Engineer: The target is an LpdD-like chaperone-like domain-containing protein from Peptococcaceae, possibly just one domain of it. The binder is a nanobody, numbered sequentially.

Target: MAKSSTIQLATGSGRFRISLLLYDTGSGLHGFLVGGDKPHVGGVVLALPRPSLSGHGVGVDCYITPVPGHKDTEVARPLAEKLARVLNQVVVISAGIHLEKLSPDELVQVEEGCDSLAVQALAALRSS

Starting nanobody: EVQLVESGGGLVQAGGSLRLSCVASGITLSGDLLAWYRQPPGNERDWVATIDGDKLYYADSVKGRFTVSRDNAKNTLYLQMNSLEPEDTATYYCWDIEEEIWGQGTLVTVSS

Where is the site?

Analyst: On a mostly helical face, where target V86, V119, L122 and A123 lie among charged K82, R85, E112, D115 and R126. Every structure and binding outcome here is computed, not measured.

Engineer: What do Y to M at position 57 and I to W at position 97 do to affinity?

Analyst: They lower it, by prediction. Binder Y57 in CDR2 lies against target D115, S116 and V119, and I97 in CDR3 against V86. The variant has no reliable pose, and either change could be responsible.

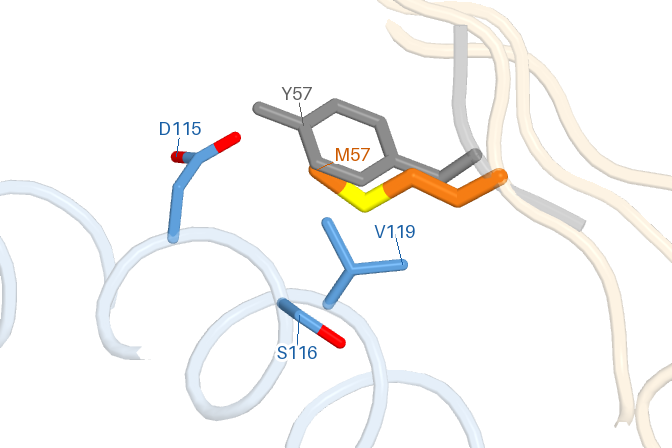
Y to M at position 57 near target D115, S116 and V119, with the old side chain gray, the new orange and the target blue. Dashes in these pictures mark polar contacts in a single prediction; the text goes by what most predictions agree on, which may be fewer bonds.

Engineer: Would L to E at position 33 with T to W at position 50 bind better or worse?

Analyst: Worse, as modelled. Binder L33 in CDR1 grazes target V86, and T50 in CDR2 meets V119. Placement becomes uncertain, perhaps from added charge or bulk beside these valines.

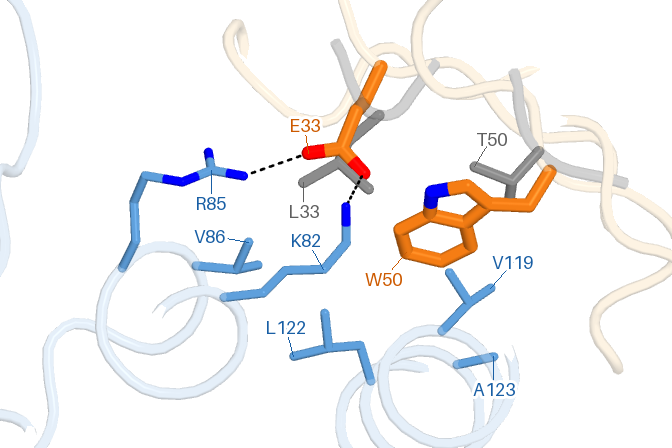
L to E at position 33 and T to W at position 50, near target V86 and V119.

Engineer: Are T to F at position 50 and K to R at position 55 likely to strengthen binding?

Analyst: Yes, likely, making this the running best. Binder F50 reaches beyond target V119 to Q120 and A123. R55 in CDR2 keeps the salt bridge to D115 and adds packing against it. Broader coverage may help, though neighboring contacts also shift and neither change is isolated.

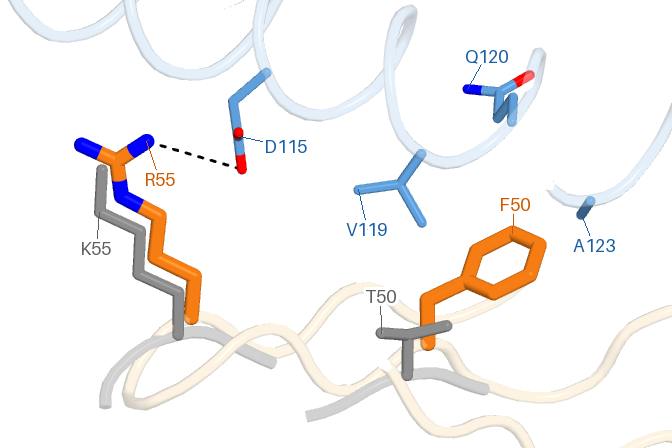
T to F at position 50 and K to R at position 55, near target D115, V119 and A123.

Engineer: What does L to I at position 33 do to affinity?

Analyst: Predicted affinity falls sharply. Binder L33 only brushes target K82, V86, V119 and L122, yet its isomer leaves no dependable pose. Those light contacts don't explain the drop.

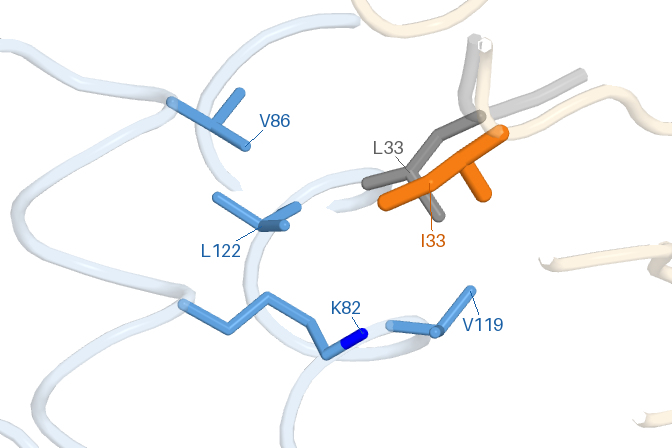
L to I at position 33, near target K82, V86, V119 and L122.

Engineer: Would L to N at position 33 with R to K at position 55 bind better or worse?

Analyst: Far worse, as computed, with placement unresolved. Asparagine brings polarity to a largely nonpolar patch, while lysine may lose arginine's packing against target D115. Their effects can't be separated.

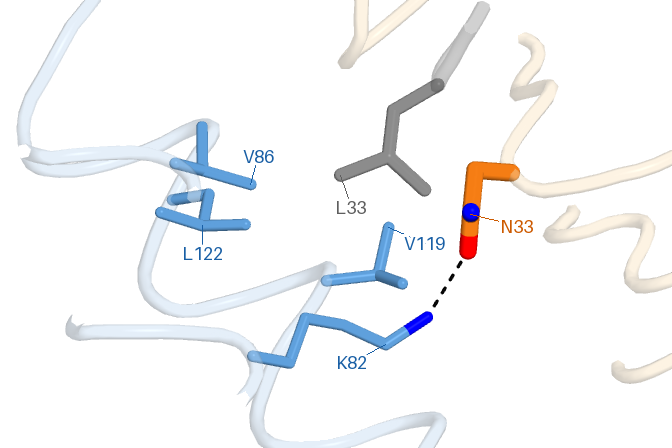
L to N at position 33, near target K82, V86, V119 and L122.

Engineer: Is F to I at position 50 likely to strengthen binding?

Analyst: No, it probably weakens it. Binder I50 keeps target V119 and A123 but loses Q120. Framework Y37 and W47 gain contacts, while R55 and W95 lose some. A ring may support this interface better.

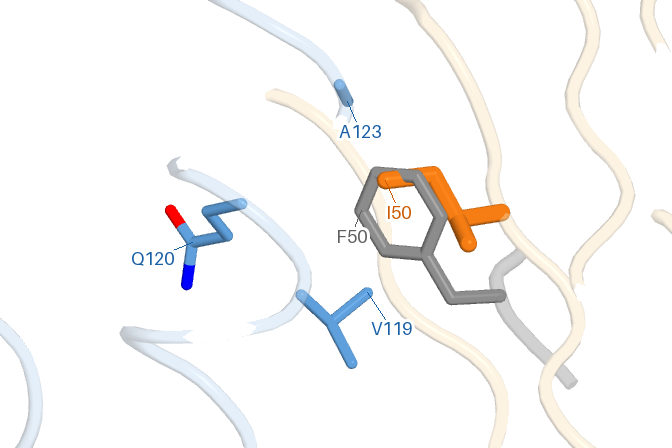
F to I at position 50, near target V119, Q120 and A123.

Engineer: What does L to Q at position 33 do to affinity?

Analyst: It lowers predicted affinity greatly, leaving no trustworthy pose. A polar amide may suit target V86, V119 and L122 poorly, though polarity can't explain isoleucine's drop.

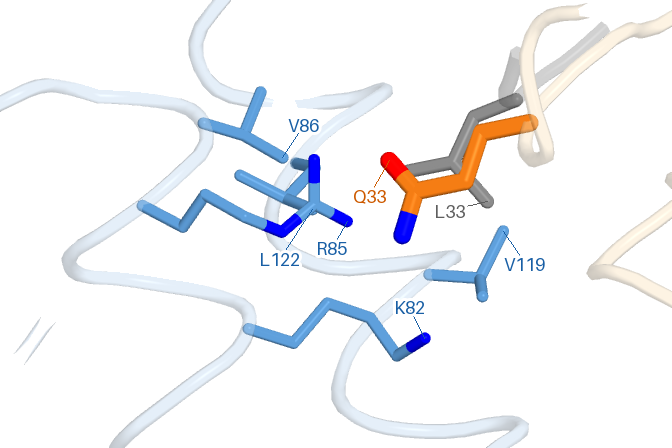
L to Q at position 33, overlaid on the earlier pose near target V86, V119 and L122.

Engineer: Would I to Y at position 97 bind better or worse?

Analyst: Much worse, by prediction. Binder I97 hydrogen-bonds through its backbone to target R126. Tyrosine leaves the docking uncertain, perhaps because its ring displaces that backbone.

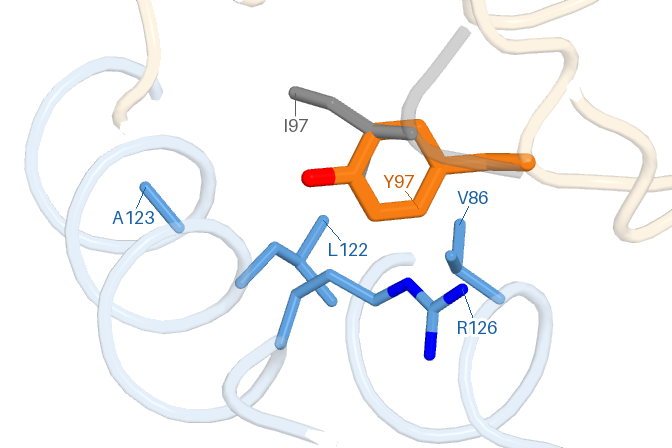
I to Y at position 97, near target L122 and R126.

Engineer: Is R to N at position 55 likely to strengthen binding?

Analyst: No, it probably weakens it severely, and no clear pose emerges. Short, neutral asparagine cannot reproduce arginine's salt bridge to target D115, a plausible cause.

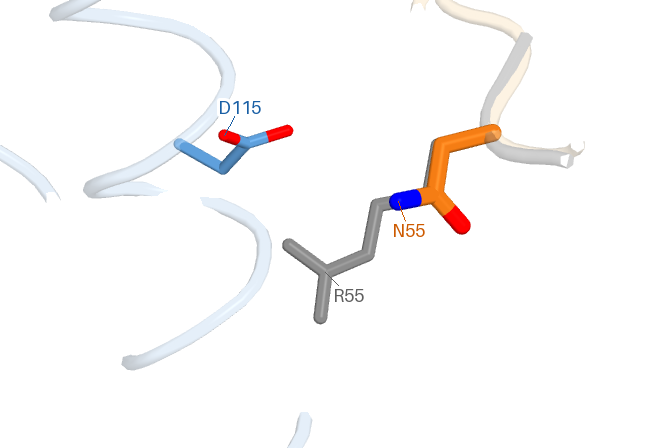
R to N at position 55, near target D115.

Engineer: What does D to S at position 52 do to affinity?

Analyst: It raises predicted affinity, giving a new running best. Binder D52 in CDR2 forms a salt bridge with target K82 and touches V119, but sits near negative D115. Serine instead hydrogen-bonds to both K82 and D115, and binder Y57 gains contact with E112. Relieving the repulsion seems to outweigh the lost bridge.

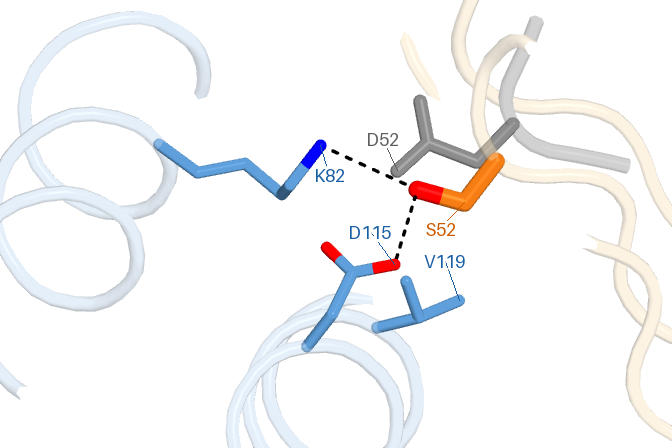
D to S at position 52, near target K82, D115 and V119.

Engineer: Would L to I at position 33 with F to Y at position 50 bind better or worse?

Analyst: Better, as modelled, so both carry forward. Binder I33 meets target K82 and V119, as leucine now does. Y50 keeps V119 and A123 but loses Q120. The contacts don't explain the gain. Isoleucine's earlier drop comes without S52 or Y50, so its effect apparently depends on context.

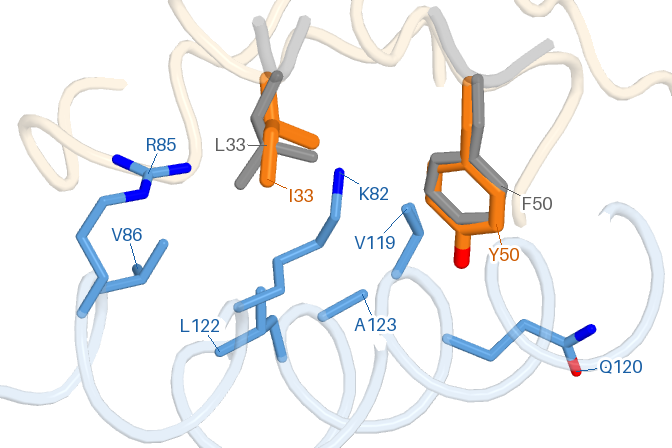
L to I at position 33 and F to Y at position 50, near target K82, V119 and A123.

Engineer: Is Y to F at position 57 likely to strengthen binding?

Analyst: No, it is probably neutral, so tyrosine stays. Hydrogen bonds to target D115 and the E112 backbone disappear, but the ring still rests against D115 and S116. The hydroxyl looks dispensable.

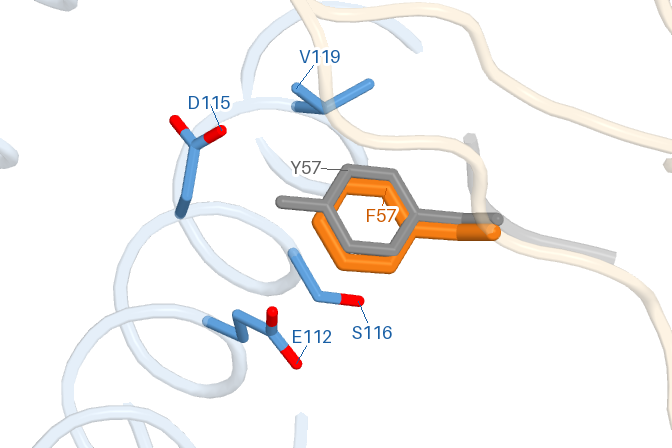
Y to F at position 57, near target E112, D115 and S116.

Engineer: What do S to K at position 30 and Y to F at position 57 do to affinity?

Analyst: Nothing meaningful; predicted affinity holds steady. Position 30 in CDR1 makes no lasting target contact with either side chain. Binder F57 again loses the hydrogen bonds, here touching E112 as well as D115 and S116.

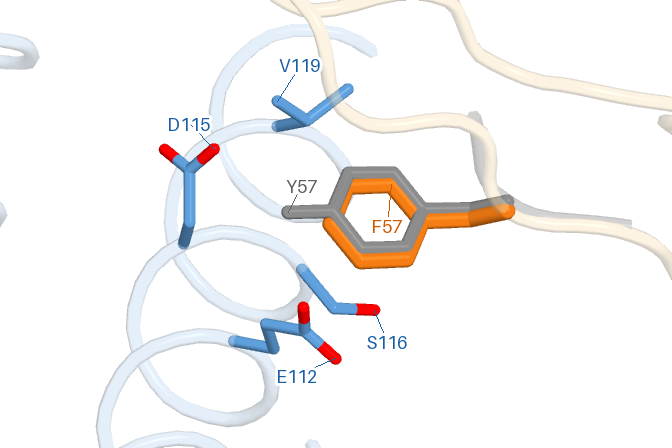
Y to F at position 57, near target E112, D115, S116 and V119.

Engineer: Would Y to K at position 57 bind better or worse?

Analyst: Far worse, as computed, without a settled pose. Although target E112 and D115 are acidic, a flexible positive chain apparently cannot replace the ring's flat packing surface.

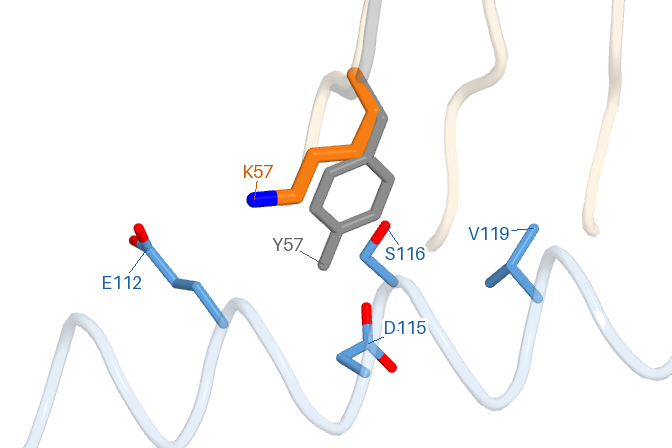
Y to K at position 57, overlaid on the earlier pose near target E112, D115 and S116.

Engineer: Is S to K at position 30 alone likely to strengthen binding?

Analyst: No, it is probably neutral. Neither side chain engages the target steadily, and serine stays.

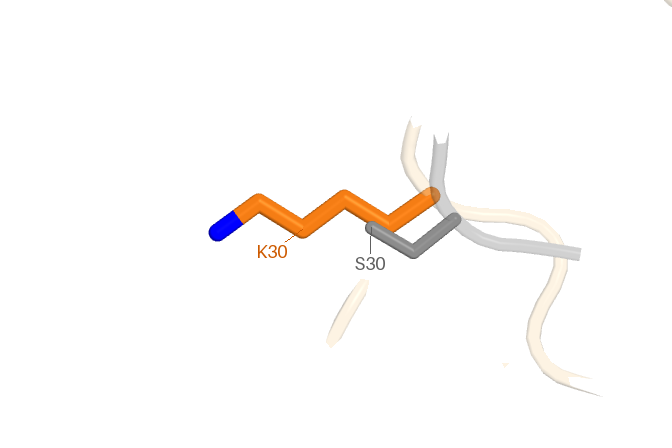
S to K at position 30, with no target residue close enough to draw.

Engineer: What do W to I at position 95 and I to G at position 97 do to affinity?

Analyst: Predicted affinity drops steeply, and placement becomes unreliable. Binder W95 in CDR3 covers target A123, R126 and S127, while I97 now contacts L122. Both changes remove nonpolar surface, so either could matter.

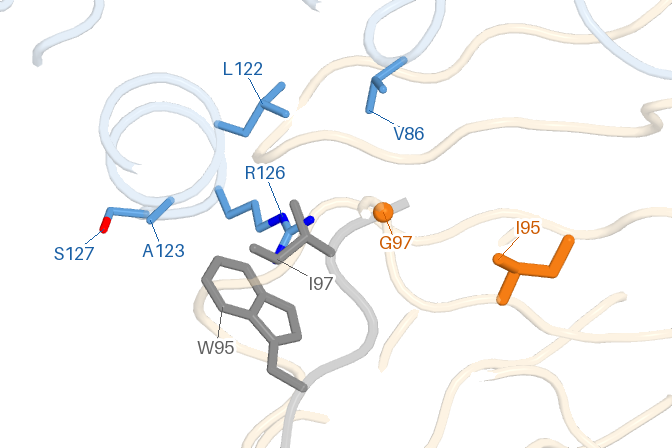
W to I at position 95 and I to G at position 97, near target L122, A123 and R126.

Engineer: Would Y to R at position 57 with I to V at position 97 bind better or worse?

Analyst: Much worse, by prediction, with no convincing pose. Losing the ring against target D115 and S116 echoes the lysine design, but shorter valine might also miss L122.

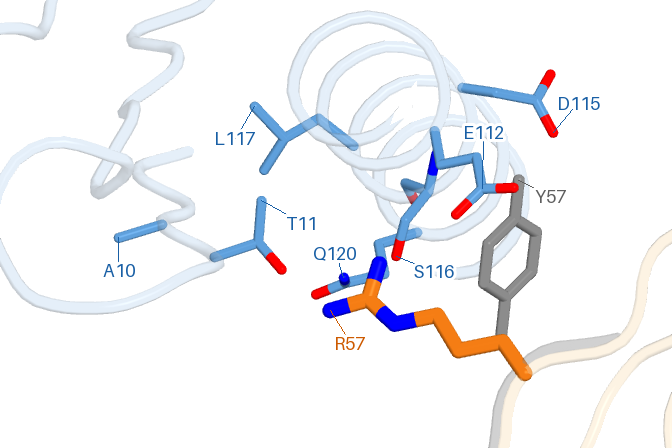
Y to R at position 57, overlaid on the earlier pose near target E112, D115 and S116.

Engineer: Is S to G at position 52 likely to strengthen binding?

Analyst: No, it probably weakens it greatly. Glycine loses serine's hydrogen bonds to target K82 and D115, merely skimming D115, and binder R55 loses its salt bridge. Serine may organize this polar cluster.

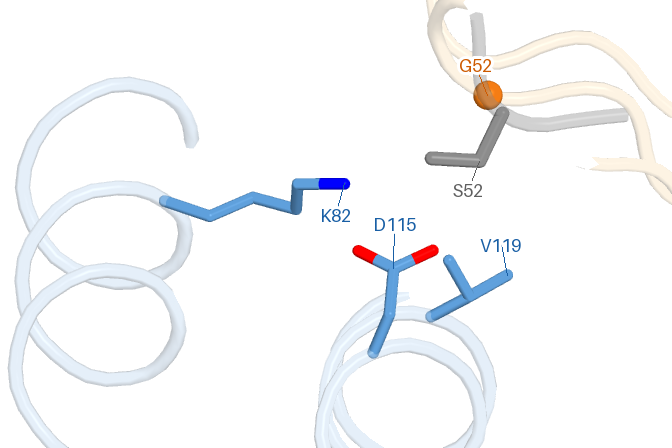
S to G at position 52, near target K82, D115 and V119.

Engineer: Which design comes out best overall?

Analyst: The one with I33, Y50, S52 and R55. It has a confidently modelled interface and is predicted to bind far better than the start.

Final nanobody: EVQLVESGGGLVQAGGSLRLSCVASGITLSGDILAWYRQPPGNERDWVAYISGDRLYYADSVKGRFTVSRDNAKNTLYLQMNSLEPEDTATYYCWDIEEEIWGQGTLVTVSS

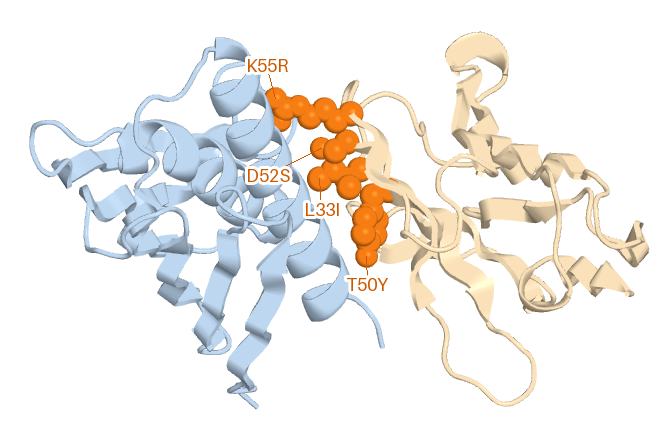
The final complex, with the target pale blue, the binder pale orange and side chains differing from the start as orange spheres.

Engineer: What does this target want from a binder?

Analyst: Around target D115, the predictions favor arginine at binder position 55, serine at 52 to link D115 and K82, and an aromatic ring at 57. Over V119 and A123 they favor a ring at 50, with tyrosine alongside isoleucine at 33 doing best. In CDR3 they favor keeping W95 and I97 against the end of the helix. Binder E98 and E100 form salt bridges to target R85 and R126, though no design tests them.

The predictions disfavor aspartate or glycine at 52, asparagine at 55, flexible chains at 57, polar residues at 33 and large rings at 97, with some of that evidence coming from paired changes. Position 33 appears sensitive to its surroundings, while lysine at 30 makes little difference.